# Shaping a minibinder against EspC

We begin with an 84-residue minibinder that sits across a patch of helices and loops on its target, the excreted virulence factor EspC (type VII ESX diderm) from Corynebacterium.

The starting design: MESIALKLQRAFEKAPDSSPEDQLIRIVAVFYSAGRIDEAIEALKKVGFDVRREGDDIVVYDPEDDKEYVFSRERYERVARRLQ

The target: MSGIIIDHTQTLTALARMRADTEEQRQRHASTRPALPPTAVGRAFTDRGAAIAAMLQQVHEAGAARIDALRDTTDAAQAQVRVFGDADKQFGGELS

Predicted starting complex, target first:
Amino acid sequence: MSGIIIDHTQTLTALARMRADTEEQRQRHASTRPALPPTAVGRAFTDRGAAIAAMLQQVHEAGAARIDALRDTTDAAQAQVRVFGDADKQFGGELS
Amino acid sequence: MESIALKLQRAFEKAPDSSPEDQLIRIVAVFYSAGRIDEAIEALKKVGFDVRREGDDIVVYDPEDDKEYVFSRERYERVARRLQ
């Protein structure tokens, strides 16, 4: 990223919005767990119902992990932009 | 953004008289619409199916019933559009 002039104020604002959206997504995800009754998959599929219900739980848990990873990535990006912004202010007049 | 698991739960609950083939293609279609079709393959393997990809086709074999289902891309794309 060296050599590129970035408006880090606008970038930090966009990242803060992404972080807020990610937190809303996390809260909705946590409050809306699947609870499929095994019989809901249909009579012809009933022998697989418990396994399918368990699969939905596993998919839900994987989704939660992805949201956590997105939050962590956003936090790391914010930290990087702040470090870059501090360095740019220090050398902005010399690199222009 | 609604999770894959909740989309599937809703789809299953709305169509309780569906055949196993229809329910299997719904699983494939929902993952496909999320851009995560390879995860459908792994999820179905964990349920107990033998699943493979043949080109764009998804082939699902149920060893308990000795039944094989072949889902062409056209079919699961059509289902994905209906589930939106």

Every structure and binding effect we discuss is inferred by computation, and none is measured.

Let's walk along the binder's first helix. I4, A5, L6 and L8 lie against a surface formed by target T32, P34, L56, V59 and H60. Binder Q9 hydrogen-bonds to the backbone of target A35 and L36, and binder F12 nestles among target L36, V41 and I52. Further along the binder, P20, Q23, L24 and F49 gather around target F45, while V47 rests on target A51, I52 and M55. Salt bridges link binder E39 to target R66 and binder D62 to target R48.

Each trial mutates the running best, initially this design, and is compared with it. Mutated positions always belong to the binder.

1. We change E to I at position 64, where a loop glutamate only grazes target R48. The mutation is predicted to be neutral, and we keep the starting design. The isoleucine settles against that arginine, while binder F12 loses touch with target V41, so a gain and a loss may be cancelling.

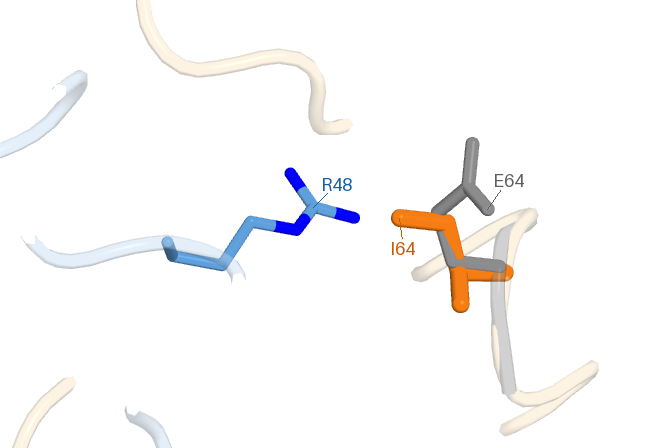
E to I at position 64 beside target R48, with the old side chain gray, the new one orange and the target blue. In every panel, a dashed line is a polar contact in that particular model; the text follows the consensus of the predictions, so the two can differ.

2. Here we combine S to Q at position 3, L to V at position 24 and F to Y at position 31. The serine brushes target H29 and H60, the leucine meets target F45, and the phenylalanine meets target V59. In silico the variant ties with the running best, which stays. Q3 lies against target H29 and hydrogen-bonds to target T32 and H60, V24 keeps the leucine's partner, and Y31 mostly withdraws from target V59. These effects may offset one another.

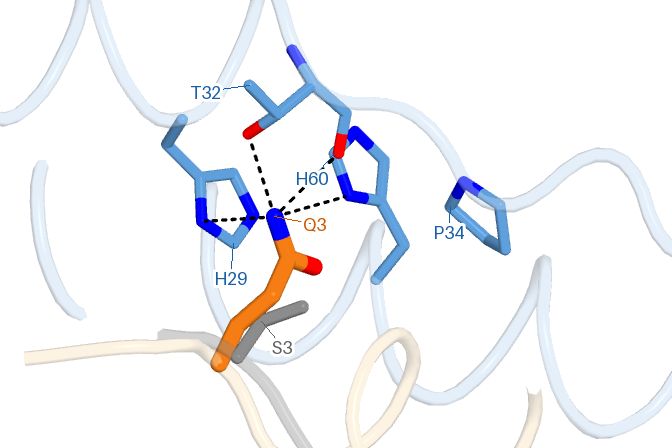
S to Q at position 3, with target H29, T32, P34 and H60.

3. Next come S to N at position 3, near the target histidines, and S to E at position 33, which has no lasting target contact. The pair is predicted to be neutral and is not kept. N3 hydrogen-bonds to target T32, apparently for little return, and E33 stays off the interface.

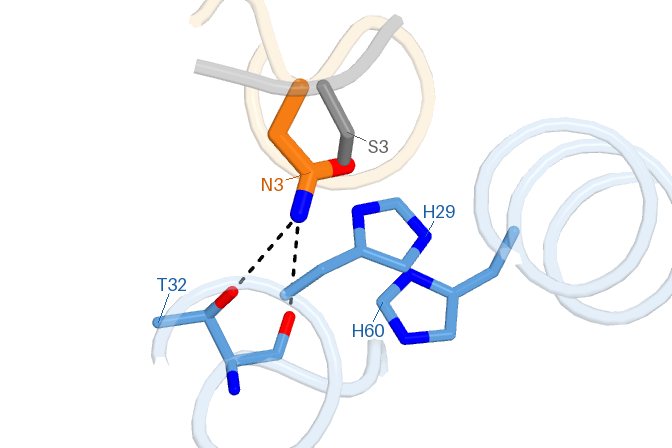
S to N at position 3, with target H29, T32 and H60.

4. Now take S to D at position 3, again replacing the serine that skims target H29 and H60. This variant outperforms the starting design in silico and becomes the running best. The aspartate leans on target H29 and hydrogen-bonds to target H60. Glutamine makes those contacts too, though alongside other mutations, so the difference may be negative charge, which suits histidines that can carry some positive charge.

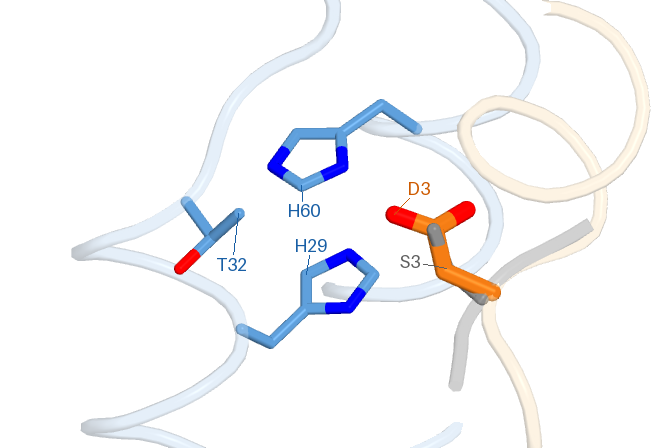
S to D at position 3, with target H29, T32 and H60.

5. We pair A to L at position 11, off the interface, with P to A at position 20, where the proline touches target A44 and F45. Together they are predicted to be beneficial, and both carry forward. L11 finds no steady partner, and A20 retains target F45. Elsewhere, binder F12 reaches target F45, binder E13 reaches target L36, and binder P16 bonds backbone to backbone with target R43, although binder Q23 and V47 lose hydrogen bonds. Both new residues favor helices and may subtly reseat the binder, but we cannot divide the credit.

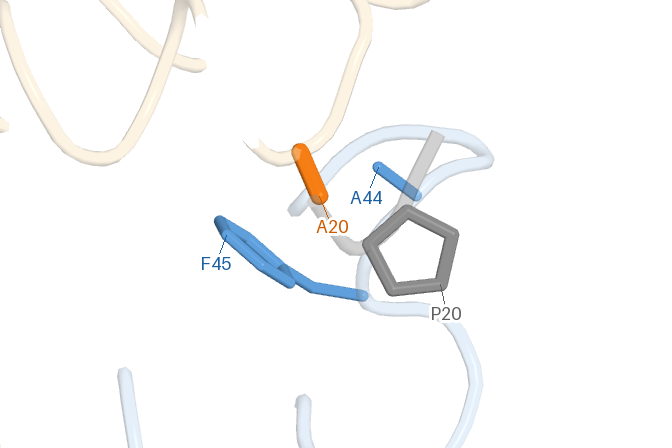
P to A at position 20, with target A44 and F45.

6. In the first helix we make I to Q at position 4 and A to Y at position 5. The isoleucine touches target V59, and the alanine sits among target P34, L56, V59 and H60. The variant underperforms badly in silico and is dropped. It cannot be placed reliably on the target. Tyrosine may be too large for the alanine's space, and glutamine may weaken a hydrophobic contact.

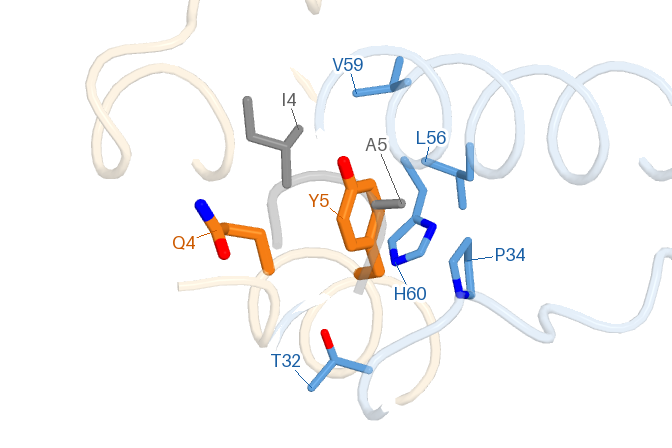
A to Y at position 5 and I to Q at position 4, with target P34, L56, V59 and H60.

7. Consider Q to N at position 9, shortening the side chain that touches target L36 and bonds to the backbone of target A35 and L36. This is predicted to be strongly deleterious, so glutamine stays. Asparagine keeps those bonds and even adds contact with target P34 and L56, so the local contacts don't explain the loss. Perhaps its shorter reach shifts the binder unfavorably; binder E64 does end up near the like-charged target D47.

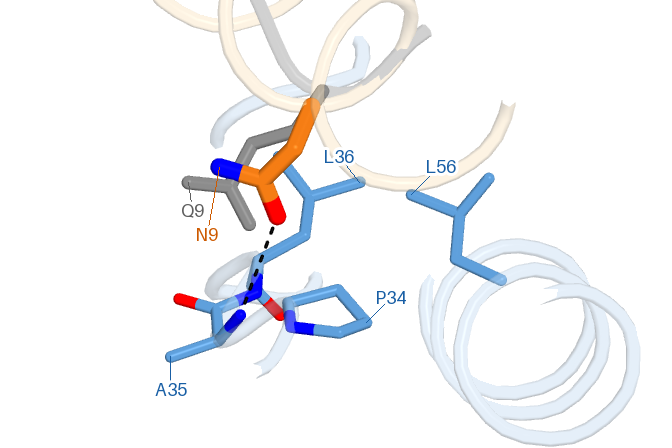
Q to N at position 9, with target P34, A35, L36 and L56.

8. We try A to D at position 5, the alanine surrounded by target P34, L56, V59 and H60. The predicted effect is neutral, and alanine remains. The aspartate gives up target L56 but hydrogen-bonds to target H60, while binder D3 switches its bond from that histidine to target T32. One aspartate seems simply to take over the other's job.

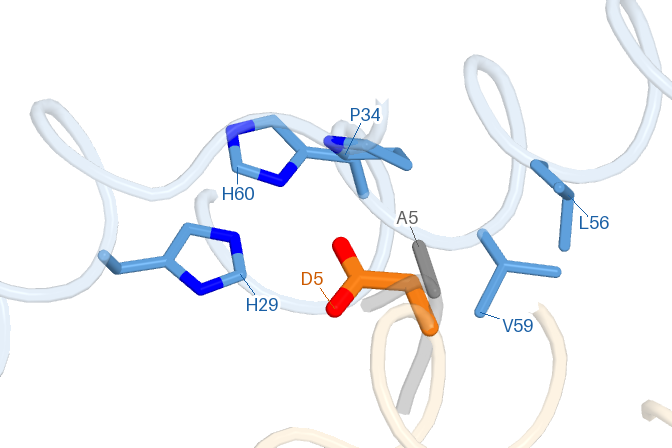
A to D at position 5, with target H29, P34, L56, V59 and H60.

9. This trial makes Q to V at position 9, V to Q at position 47 and F to D at position 49. Q9 holds the target backbone at A35 and L36, V47 touches target R48, I52 and M55, and F49 touches target F45 and R48. In silico the variant underperforms by a wide margin, and we discard it. No dependable binding arrangement emerges, plausibly because a hydrogen-bonding side chain and hydrophobic surface disappear together.

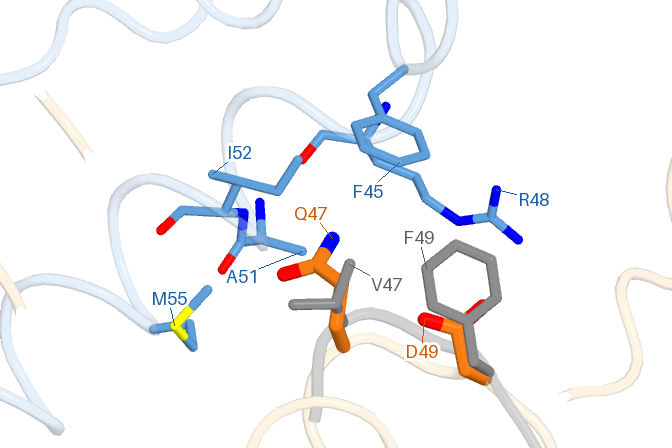
V to Q at position 47 and F to D at position 49, laid onto the earlier design's pose, with target F45, R48, I52 and M55.

10. We combine L to V at position 6, Q to I at position 9 and P to D at position 63. The leucine rests on target T32 and P34, the glutamine bonds to the target backbone, and the proline just reaches target R48. The set is predicted to be strongly deleterious and is left behind. V6 retains only a faint contact with target T32. I9 meets target P34, L36 and L56, but its side chain cannot hydrogen-bond, and binder F12 loses target L36, F45 and I52. A loosened first helix likely outweighs the new salt bridges from binder D63 and E64 to target R48.

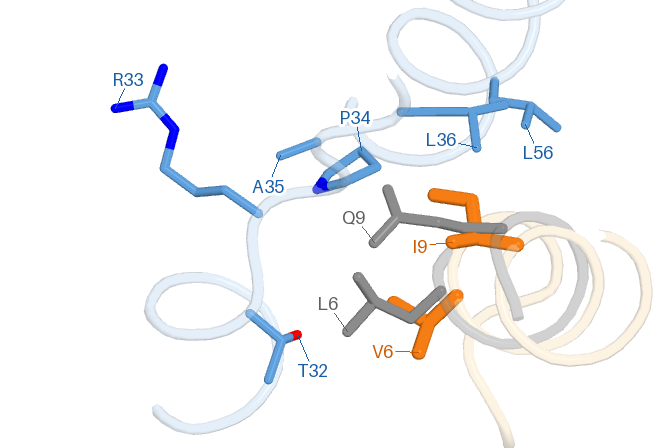
Q to I at position 9 and L to V at position 6, with target T32, P34, A35, L36 and L56.

11. Now we make L to M at position 8, which touches target L56, and V to D at position 47, which touches target R48, I52 and M55. The variant heavily underperforms in silico, so neither is kept. M8 preserves the leucine's contact. D47 meets target A51 and M55 and bonds through its backbone to target R48, but loses target I52. Charge on this hydrophobic patch is the likelier problem, though the trial doesn't isolate it.

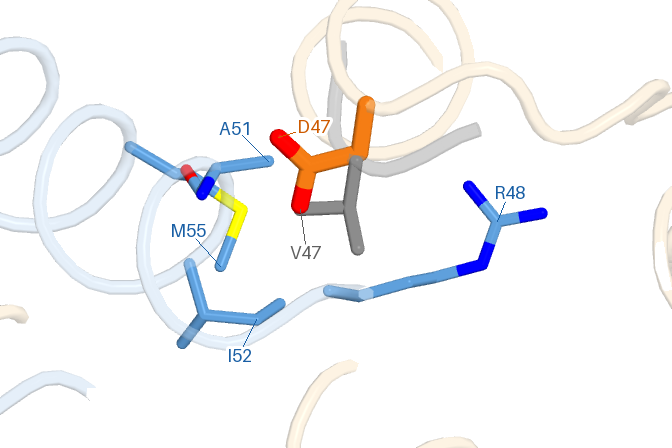
V to D at position 47, with target R48, A51, I52 and M55.

12. Next are P to N at position 16, whose backbone bonds to target R43, and V to Q at position 47, over target R48, I52 and M55. The prediction is strongly deleterious, and the running best stands. N16 disengages, binder D17 loses its salt bridge to target R43, and binder F12 leaves target F45. Q47, like the aspartate, misses target I52. Losing the proline's rigidity and making position 47 polar could both contribute.

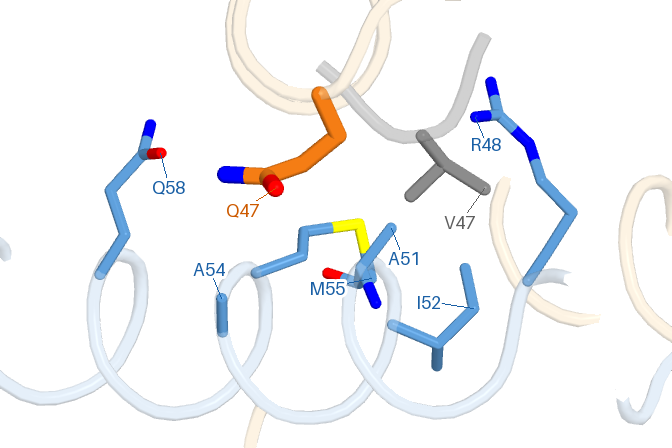
V to Q at position 47, with target R48, A51, I52 and M55.

13. We make E to L at position 13, V to I at position 47 and E to I at position 64. E13 lies against target L36, V47 covers target R48, I52 and M55, and E64 grazes target R48. This combination outperforms the running best in silico, and all three carry forward. L13 offers target L36 a hydrophobic partner, and I64 lies along target R48. I47 gains target A51 and a backbone bond to target R48, as the polar replacements do, but also keeps target I52. Better hydrophobic matching is the likely reason. The neutral first trial points toward positions 13 and 47, although its background differs.

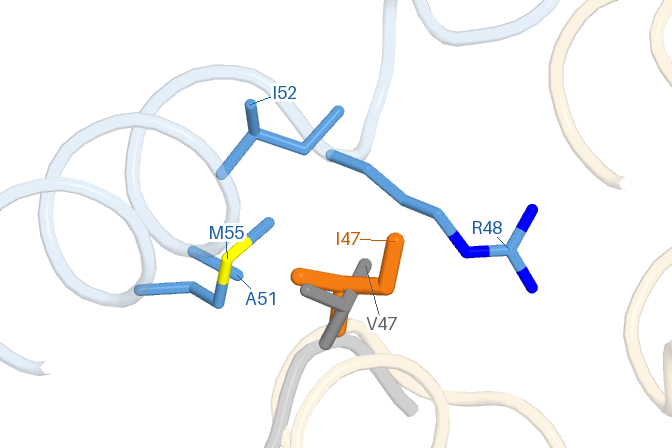
V to I at position 47, with target R48, A51, I52 and M55.

14. At the amino terminus we try M to N at position 1, which has no stable partner, and D to H at position 3, which touches target H29 and bonds to target H60. The two designs come out level in silico, so we change nothing. N1 skims target Q25, G63, R66 and I67. H3 touches both histidines and hydrogen-bonds to target T32, perhaps making up for the lost charge.

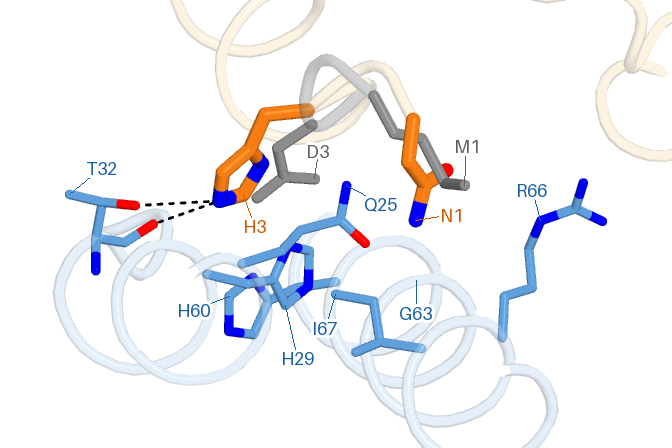
D to H at position 3 and M to N at position 1, with target Q25, H29, T32, H60 and R66.

15. Take V to T at position 79, in the fourth helix and away from the interface. It is predicted to be neutral and is not adopted. Threonine makes no steady target contact either, and its similar shape probably disturbs little.

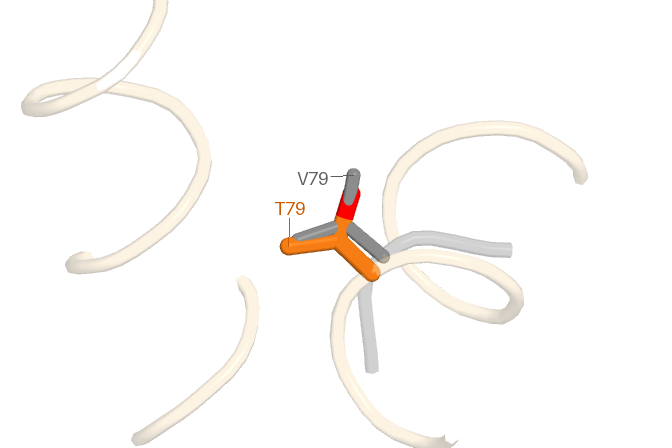
V to T at position 79, with no target residue close enough to draw.

16. We change A to W at position 20, where alanine touches target F45. The variant underperforms sharply in silico, and alanine stays. Tryptophan touches target A44, F45 and R48 and bonds to the backbone of target A44, but binder F49 loses target F45. The bulky ring appears to displace an existing partner, so extra contacts need not mean a better fit.

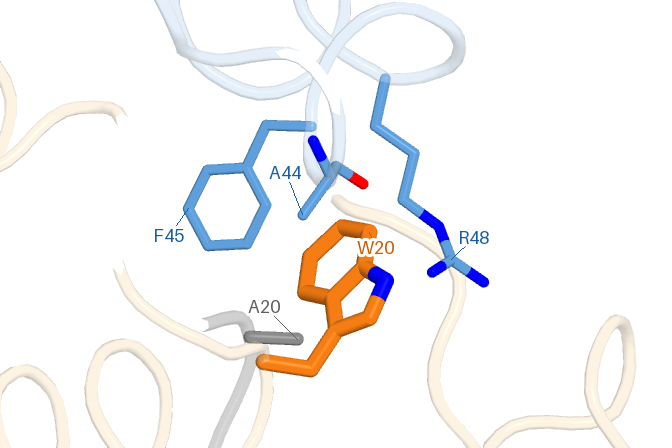
A to W at position 20, with target A44, F45 and R48.

17. Here we pair F to R at position 12 with R to Q at position 36. The phenylalanine sits among target L36, V41, F45 and I52, and the arginine lies against the like-charged target R66. The pair is predicted to be strongly deleterious and is rejected. Q36 hydrogen-bonds to target R66, but R12 finds no lasting contact, and binder I47 loses its backbone bond to target R48. Vacating the hydrophobic pocket probably costs far more than easing the repulsion returns.

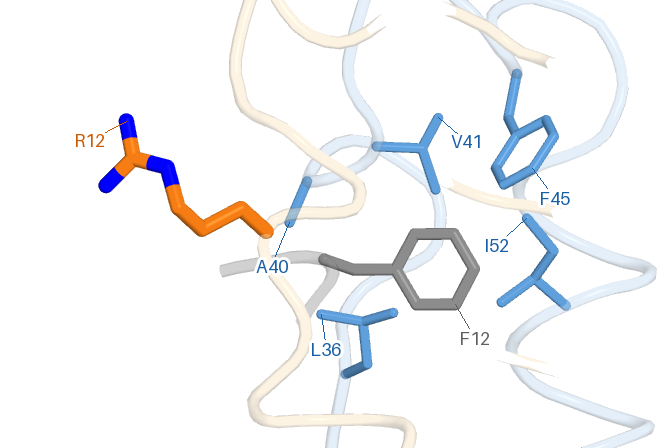
F to R at position 12, with target L36, A40, V41, F45 and I52.

18. We try V to T at position 70, a strand residue with no regular target contact. In silico it performs about as well as the running best, which we retain. Threonine also stays clear of the target, which likely explains the indifference.

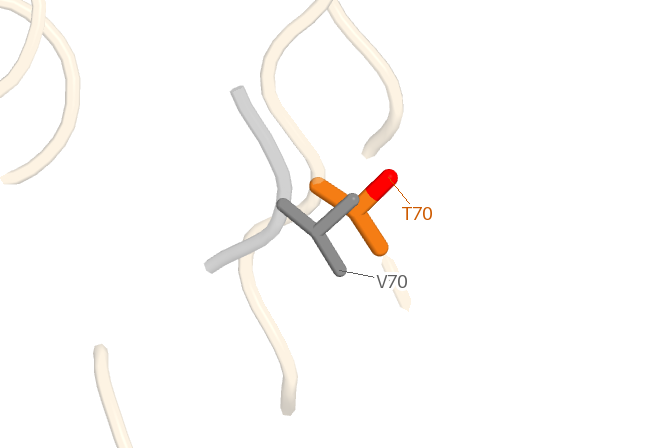
V to T at position 70, with no target residue close enough to draw.

19. We combine P to W at position 16, L to M at position 24 and K to N at position 46. The proline's backbone bonds to target R43, the leucine touches target F45, and the lysine touches and hydrogen-bonds to target Q58. The variant greatly underperforms in silico and is set aside. Its placement is too uncertain to read contacts from. Losing the proline may matter, as in trial 12, but neither trial tests that alone.

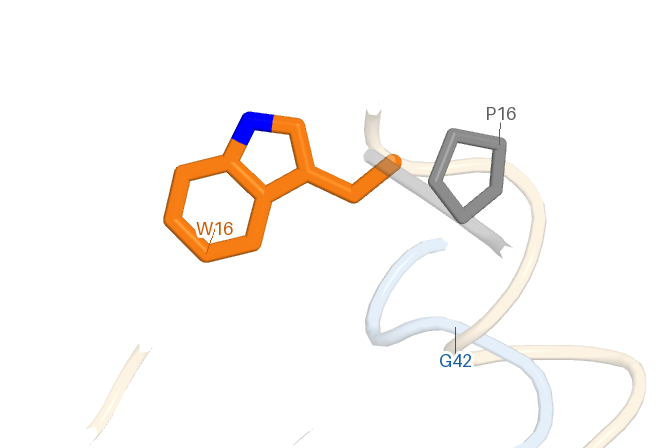
P to W at position 16, laid onto the earlier design's pose, with target G42.

The overall best is therefore the design from trial 13: MEDIALKLQRLFLKAPDSSAEDQLIRIVAVFYSAGRIDEAIEALKKIGFDVRREGDDIVVYDPIDDKEYVFSRERYERVARRLQ

It carries D3, L11, L13, A20, I47 and I64, far outperforms the starting design in silico, and has a confidently predicted interface.

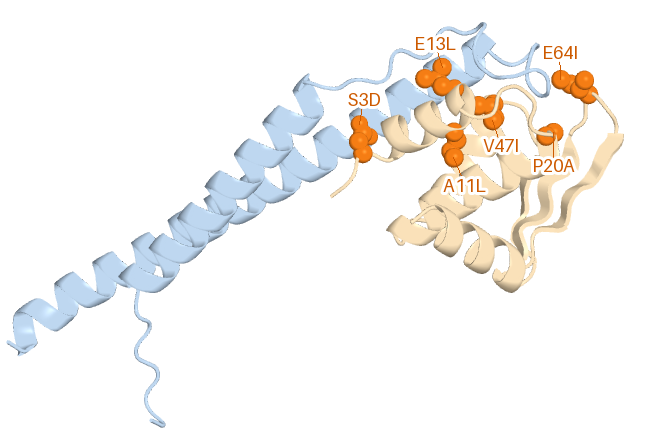
The whole final complex, with the target pale blue, the binder pale orange and side chains that differ from the start as orange spheres.

So what does this target want? The predictions favor a hydrophobic center: phenylalanine at binder position 12 among target L36, V41, F45 and I52, leucine beside it at 13, and a branched nonpolar residue at 47 that reaches target I52 and M55. Around target F45, they favor a small residue at binder position 20, leaving room for binder F49.

They also favor precisely placed polar groups. Glutamine at binder position 9 bonds to the target backbone, and even asparagine is a poor substitute. Aspartate at position 3 suits target H29 and H60 and is the only gain traced to a single mutation, though histidine appears tolerable. The best design also keeps binder P16 and D17 against target R43, and salt bridges from binder E39 and D62 to target R66 and R48, respectively.

The predictions argue most directly against shortening position 9 or putting a bulky ring at 20. From combined mutations, they also suggest avoiding bulk at 5, charge at 12, polar side chains at 47 and 49, and loss of the proline at 16. They favor adding contacts at the rim only while the center stays seated.